A binder for this C-type lectin domain-containing protein from Littorina saxatilis faced a mixed surface, where nonpolar side chains lay beside acidic and other polar groups. Covering nonpolar atoms is generally favorable, but taking water away from a neighboring charge has a cost unless the binder compensates for it.

Target sequence: MRLGLLTVGLLLPMIDSGVNARRCPDSWTRSGSKCFALVRDKQHWPEAQMTCEVLGGDLAVISNSVENRVVGNMLAVTGTAEAWIGLHDLLTERHFVWRKTNRVPTYTNWNDNQPDNWKGIEHCVTMRRSQKWNDVRSSASLPFVCETGQ

Starting minibinder, 86 residues: DDEEVISEIIIKAFAIRLIELKKNGEFTQANVDNAYKLAQKKAKEYAEENGIDPDDFYFDEMEIRIRTARRMKYFFYDEDEIKKLQ

In silico complex, binder last:
Amino acid sequence: MRLGLLTVGLLLPMIDSGVNARRCPDSWTRSGSKCFALVRDKQHWPEAQMTCEVLGGDLAVISNSVENRVVGNMLAVTGTAEAWIGLHDLLTERHFVWRKTNRVPTYTNWNDNQPDNWKGIEHCVTMRRSQKWNDVRSSASLPFVCETGQ
Amino acid sequence: DDEEVISEIIIKAFAIRLIELKKNGEFTQANVDNAYKLAQKKAKEYAEENGIDPDDFYFDEMEIRIRTARRMKYFFYDEDEIKKLQ
Repeated sequence: MRLGLLTVGLLLPMIDSGVNARRCPDSWTRSGSKCFALVRDKQHWPEAQMTCEVLGGDLAVISNSVENRVVGNMLAVTGTAEAWIGLHDLLTERHFVWRKTNRVPTYTNWNDNQPDNWKGIEHCVTMRRSQKWNDVRSSASLPFVCETGQ
Repeated sequence: DDEEVISEIIIKAFAIRLIELKKNGEFTQANVDNAYKLAQKKAKEYAEENGIDPDDFYFDEMEIRIRTARRMKYFFYDEDEIKKLQ
């Protein structure tokens, strides 16, 4: 713990005046009032959601272009080609909702020709390193992005 | 070694409590975080009882939670849903 504390200690002077937000847990990246973490362990989408819940959160909700860029940059710096986010149409085909909130997205960043809903089967959504979204079968084994709130 | 024993105590205690929370419909962020704190406390008590200084070890909380989630998946996923993923 001492080496970890020293690393955090080097950052503490910049954070001490943080009136508007709590710090994210170690290894999480802040975006506004949210914290995001990339889990590079590859899992099927339902398993990834459970893992996020064990981490204290949910699969990521991407509510705006700033959050999309933050998550996309996390993929880029780690060399991650594609990762699950919390959007899916598993309950009603072609009706994508965020797993955490059960709401239809107001912000989207679909890749060209996406969602394609291949064969009309249930799909979940990934973000690619390009920062664009794809719909992919929930059975694909991929890294994933979790979020937790303040 | 002592590090592995202590981390295993954390993982097992955390997993057991999480399984109980899931079965009872109480799997909330607050209860999950509290379950982790209680698992750490149990491991600290073990370390103290066995002459092990818990400050000699660093445990990445995120890594421990991921390892715990893996342990639990056998007990949480519906076998029929898992088969559909195959």

All structures and binding effects here were computed rather than measured.

In the starting model, binder residues Phe14 and Leu18 (helix 1), Val32 (helix 2), and Arg65, Ala69 and Met72 (helix 3) gathered around target Val54. Binder Lys22 and Arg70 formed salt bridges with target Glu53 and Asp41, respectively. Each mutant was built on and compared with the reference, meaning the best design up to that point.

## Mutant 1: position 85

Were the binder to take on leucine 85 to tyrosine, the prediction was essentially no change in binding. Leu85, at the end of helix 3, had no stable target contact. Tyrosine reached target Trp45, Pro46, Leu90 and Arg99, hydrogen bonding to Arg99 and, through backbone, to Ser138. Meanwhile, binder Lys73 lost its hydrogen bond to target Gln43. The added contacts brought no evident net benefit, and leucine stayed.

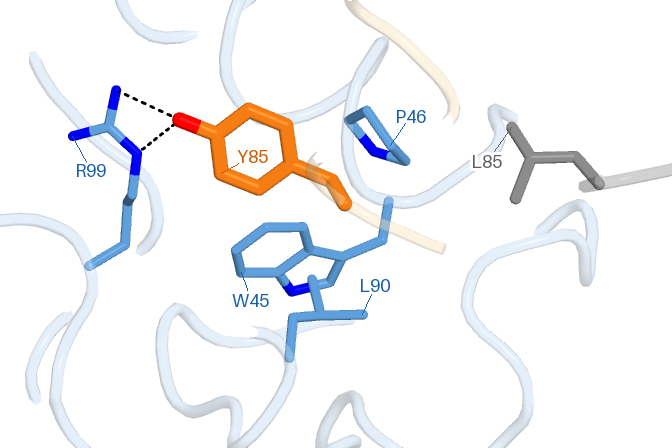
Leucine 85 (gray) to tyrosine (orange), with the old binder overlaid on the new pose and target Trp45, Pro46, Leu90 and Arg99 in blue. Dashes in these pictures mark polar contacts in a single prediction; the text counts only contacts that most of the models share.

## Mutant 2: position 85

In this model, leucine 85 to isoleucine appeared to leave binding no better or worse. Neither isomer engaged the target, and binder Lys73 again lost its bond to target Gln43. The starting design remained the reference.

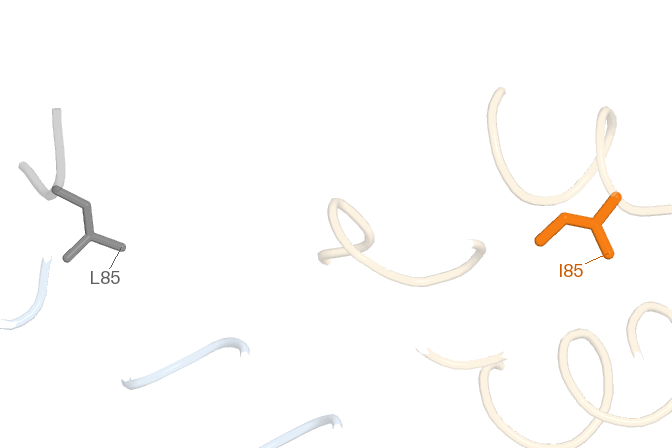
Leucine 85 to isoleucine, with the old binder overlaid on the new pose and no target residue near enough to draw.

## Mutant 3: position 29

Carrying glutamine 29 to lysine, the binder was predicted to bind better, and it became the reference. On helix 2, glutamine had hydrogen bonded to target Thr148 and the backbone of Gly56. Lysine kept only the packing against Gly56, and the bond from binder Lys73 to target Gln43 also disappeared. These contacts did not explain the gain, although longer-range attraction to the acidic site may have contributed.

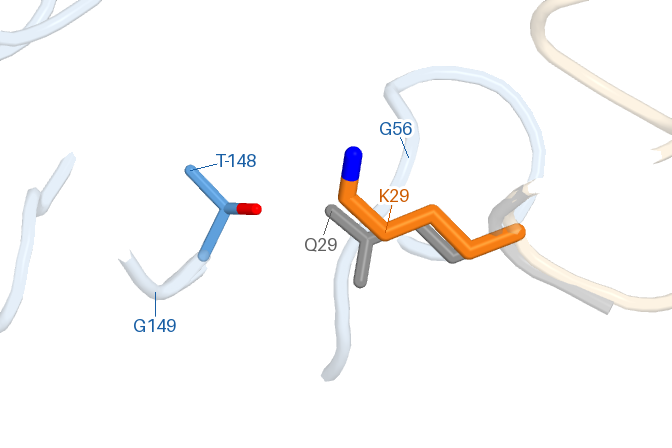
Glutamine 29 to lysine, beside target Gly56, Thr148 and Gly149.

## Mutant 4: position 75

For phenylalanine 75 to tyrosine, the computed verdict was neutral for binding. Neither ring at this helix 3 position held a target contact, so the added hydroxyl had no partner across the interface. The mutation was set aside.

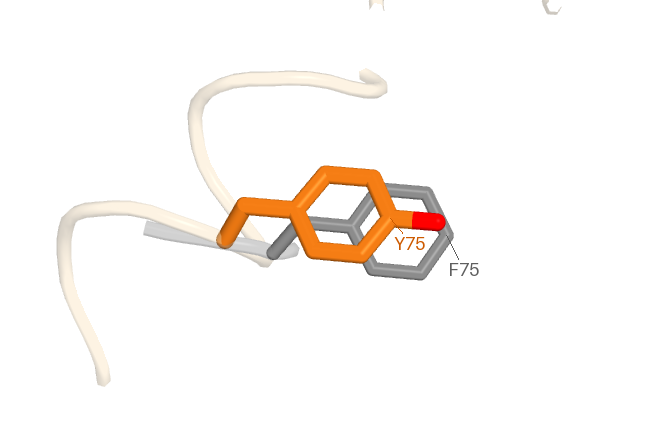
Phenylalanine 75 to tyrosine, with no target residue within drawing distance.

## Mutant 5: position 29

With lysine 29 to methionine, affinity was expected to fall sharply. Lysine had rested against target Gly56, whereas methionine only grazed Gly56 and Thr148, and the binder shifted. Methionine is similarly long but uncharged, which suggested that this position preferred a polar or positive tip. Lys29 was retained.

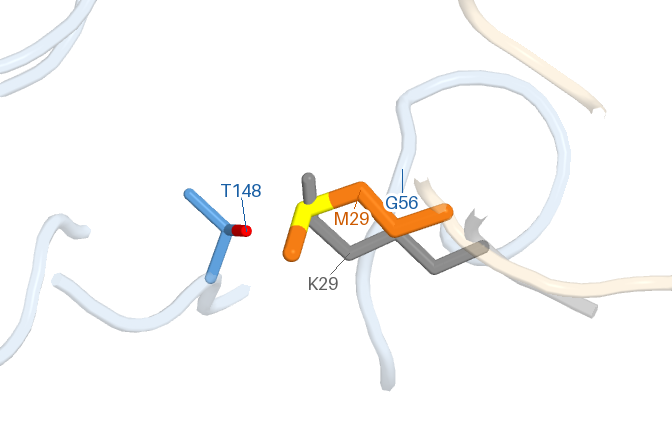
Lysine 29 to methionine, near target Gly56 and Thr148.

## Mutant 6: position 69

Following alanine 69 to isoleucine, the binder was predicted to bind far less tightly. The alanine methyl on helix 3 had sat against target Thr51 and Val54, but the mutant could not be placed reliably on the target. A larger, branched side chain probably did not fit where the helices met. Alanine stayed.

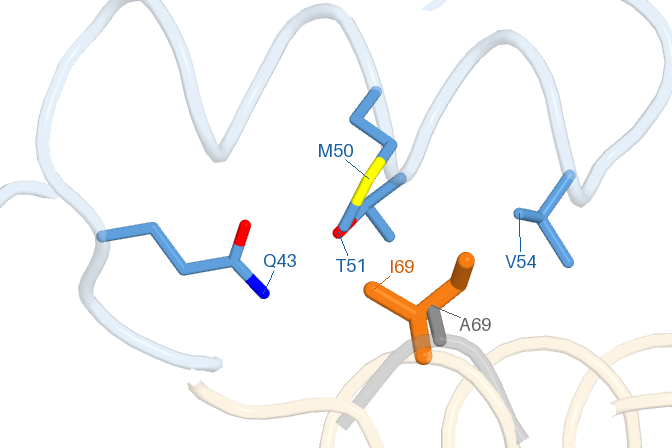
Alanine 69 to isoleucine, overlaid on the earlier pose with target Gln43, Met50, Thr51 and Val54.

## Mutant 7: positions 23 and 62

Were the binder to adopt lysine 23 to glutamate and methionine 62 to phenylalanine, modelled binding would stay about the same. Position 23, on helix 1, had no lasting target contact in either form. On helix 3, Phe62 packed against target Ser27, Trp28, Ala37 and Leu55, which methionine had only brushed. However, the binder moved, and its Lys22 lost the salt bridge to target Glu53. Opposing effects may have cancelled, and the pair was not adopted.

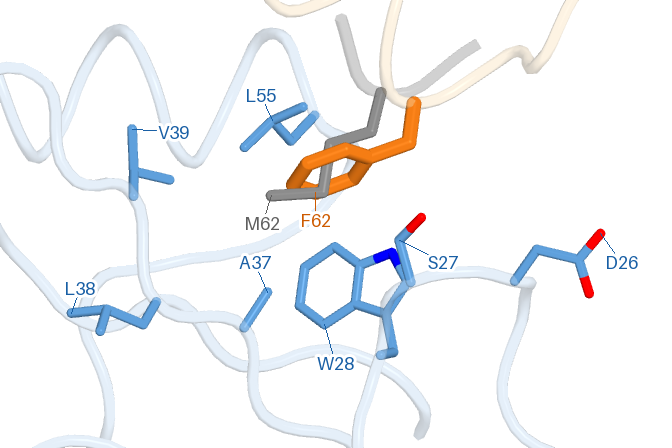
Methionine 62 to phenylalanine, among target residues including Ser27, Trp28, Ala37 and Leu55.

## Mutant 8: positions 73 and 77

In the model, lysine 73 to leucine with tyrosine 77 to lysine appeared to improve binding, and both helix 3 mutations entered the reference. Lys73 had only skimmed target Glu47 and Met50, while leucine packed against both and against Gln43. Lys77 gave up the tyrosine's contact with Glu47.

The binder shifted, bringing its Lys22, Phe27 and Met72 onto target Met50 and loosening Lys29 from target Gly56. Better burial of the nonpolar Met50 plausibly explained the gain, though neither mutation could be credited alone.

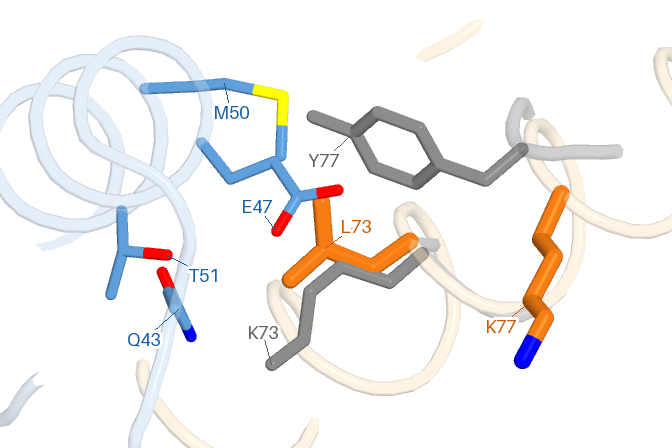
Lysine 73 to leucine and tyrosine 77 to lysine, with the old binder overlaid on the new pose beside target Gln43, Glu47, Met50 and Thr51.

## Mutant 9: positions 66 and 70

Carrying isoleucine 66 to phenylalanine and arginine 70 to valine, the binder was computed to bind far worse. On helix 3, Ile66 had touched target Leu55, and Arg70 had paired with target Asp41. The mutant docked differently, with Phe66 against target Pro46, Leu90, Ser138 and Ser139, and Val70 against Pro46. Added bulk, the lost charge pair or both could have disfavored the original arrangement. Neither mutation was kept.

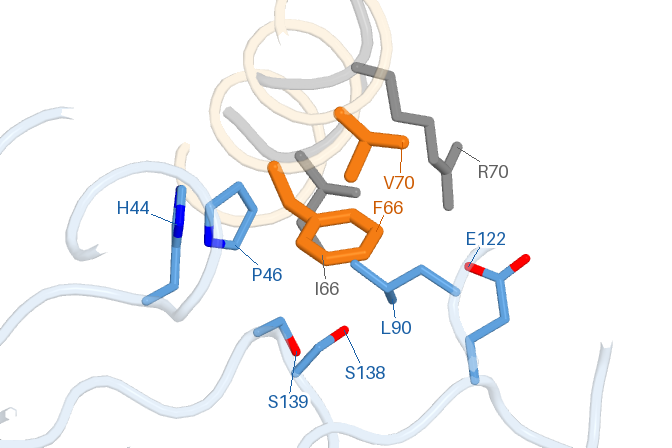
Isoleucine 66 to phenylalanine and arginine 70 to valine, with the old binder overlaid on the new pose near target Pro46, Leu90, Ser138 and Ser139.

## Mutant 10: positions 58 and 70

For tyrosine 58 to histidine with arginine 70 to leucine, the predicted verdict was strongly destabilizing for binding. Loop residue 58 lost its contact with target Met14, and Leu70 replaced the salt bridge with glancing contacts to target Asp41 and Gln43. Packing elsewhere grew at target Ala37 and Val39 but thinned at Met50 and Gln43. This second setback without Arg70 suggested that the salt bridge mattered, although neither mutant isolated it. The reference stood.

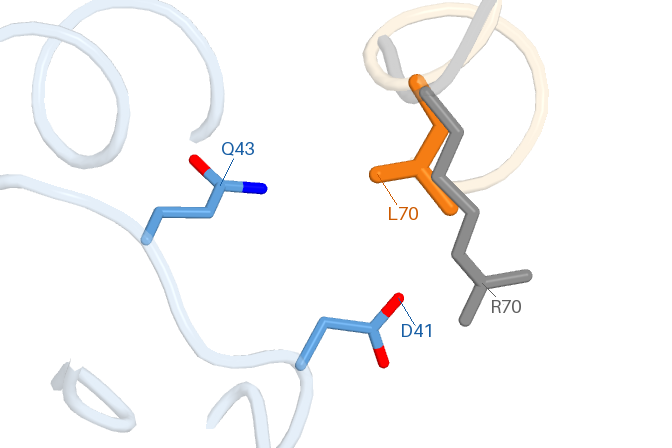
Arginine 70 to leucine, facing target Asp41 and Gln43.

## Mutant 11: positions 18 and 29

With leucine 18 to lysine and lysine 29 to leucine, predicted affinity dropped steeply. Leu18 had packed against target Val54, while Lys29 lightly touched target Gly56. No dependable bound arrangement emerged for the mutant, which was discarded. Placing a charge in the nonpolar cluster may have been costly, as may removing one from position 29.

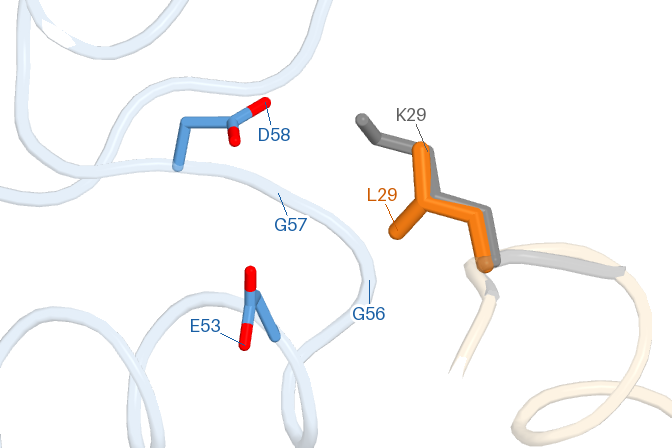
Lysine 29 to leucine, overlaid on the earlier pose with target Glu53, Gly56, Gly57 and Asp58.

## Mutant 12: position 62

Following methionine 62 to phenylalanine alone, the binder was expected to bind more tightly, and it became the reference. Loose methionine contacts gave way to packing against target Ser27, Trp28, Ala37 and Leu55, and binder Ile66 regained target Val39. The rigid ring apparently filled this largely nonpolar patch better. In mutant 7, Glu23 might have masked the benefit, but positions 73 and 77 had also differed.

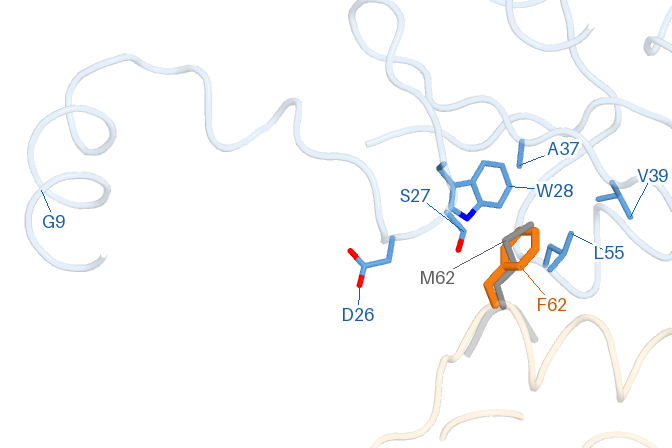
Methionine 62 to phenylalanine, with target residues including Ser27, Trp28, Ala37, Val39 and Leu55.

## Mutant 13: position 82

Were the binder to take on isoleucine 82 to leucine, predicted binding would hardly change. Both side chains, late in helix 3, lacked a persistent target contact. Isoleucine was kept.

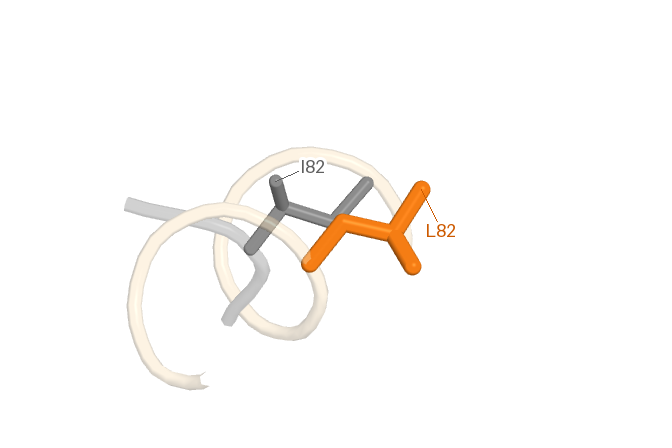
Isoleucine 82 to leucine, with no target residue close enough to show.

## Mutant 14: position 73

In this model, leucine 73 to arginine appeared to leave the binder worse at binding. Leucine had covered target Gln43, Glu47 and Met50. Arginine kept only Gln43 and formed no salt bridge with Glu47, while binder Lys22 also left Met50. Nonpolar packing seemed more useful here than a positive charge, and Leu73 remained.

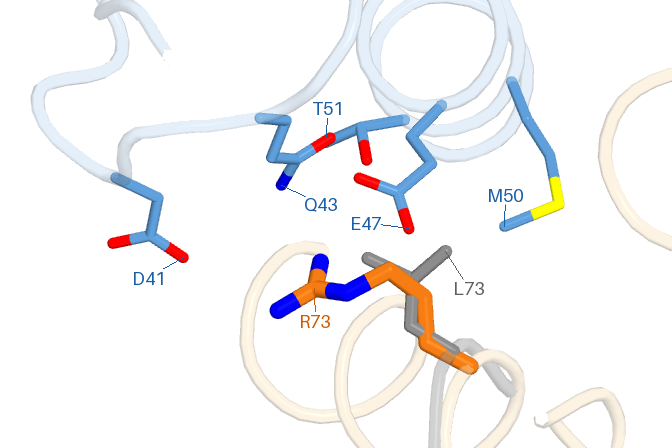
Leucine 73 to arginine, beside target Asp41, Gln43, Glu47, Met50 and Thr51.

## Mutant 15: position 27

Carrying phenylalanine 27 to tyrosine, the binder was predicted to bind worse than the reference. This loop residue kept target Glu53 but lost Met50. Binder Lys22 and Met72 also left Met50, and Leu73 left target Gln43, although Lys22 recovered its salt bridge with Glu53. The hydroxyl may have disrupted packing worth more than that charge pair. Phenylalanine stayed.

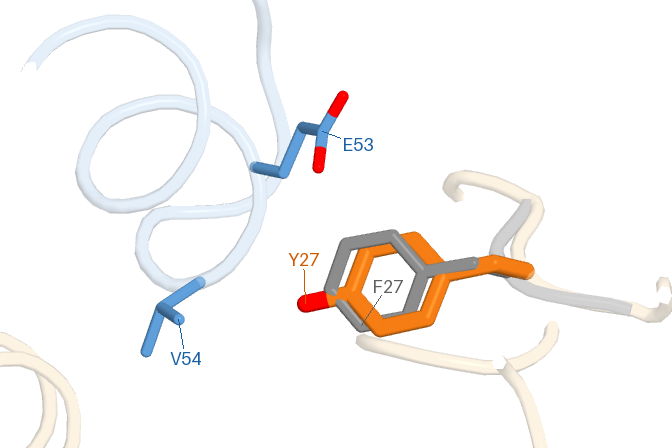
Phenylalanine 27 to tyrosine, with the old binder overlaid on the new pose near target Glu53 and Val54.

## Mutant 16: position 43

For alanine 43 to glycine, the modelled verdict was neutral for binding. Neither residue, on binder helix 2, made a sustained target contact. Binder Ile66 lost target Val39 without evident cost, and the reference was unchanged.

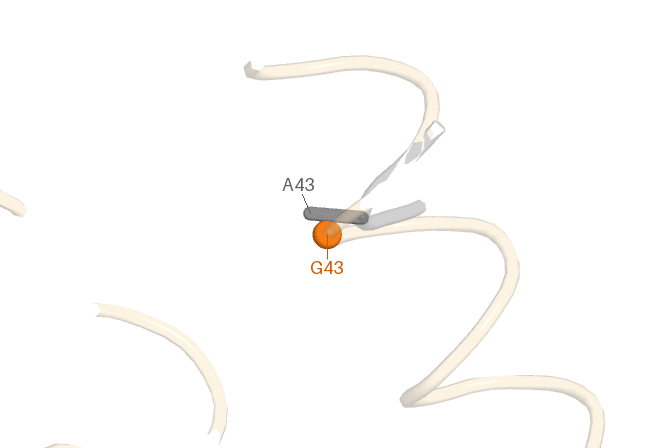
Alanine 43 to glycine, with no target residue in drawing range.

## What the predictions favored

Mutant 12 was the best design overall, with a confidently modelled interface and far better predicted binding than the start. It carried glutamine 29 to lysine, methionine 62 to phenylalanine, lysine 73 to leucine and tyrosine 77 to lysine.

Final sequence: DDEEVISEIIIKAFAIRLIELKKNGEFTKANVDNAYKLAQKKAKEYAEENGIDPDDFYFDEFEIRIRTARRMLYFFKDEDEIKKLQ

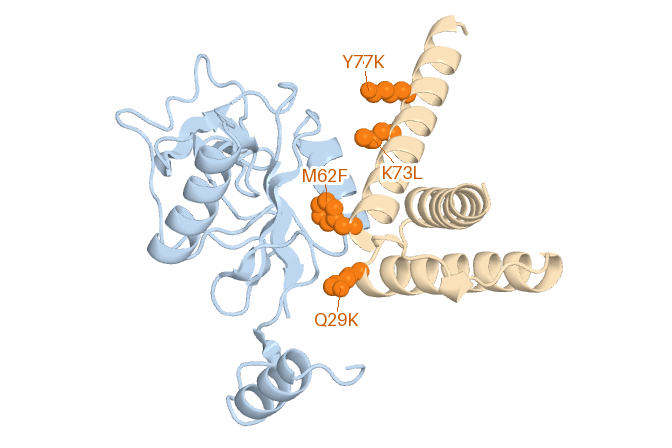
The final complex, with the target pale blue, the binder pale orange and the side chains changed from the start as orange spheres.

The predictions favored close nonpolar cover over target Met50, Val54 and Leu55. Binder Phe14, Leu18, Val32 and a small Ala69 surrounded Val54, with Arg65 hydrogen bonding to its backbone. Binder Phe27, Met72, Leu73 and Lys22 enclosed Met50, while an aromatic Phe62 and aliphatic Ile66 covered the patch around Leu55. Positive charge appeared useful at binder position 29 and probably at 70, opposite target Asp41.

The models argued against bulk at binder position 69, methionine at 29, arginine at 73 and a ring hydroxyl at 27. Paired mutations also cast suspicion on lysine at 18, phenylalanine at 66 and nonpolar replacements for Arg70. The changes tried outside the main interface, at 43, 75, 82 and 85, offered no predicted gain, even when one added contacts.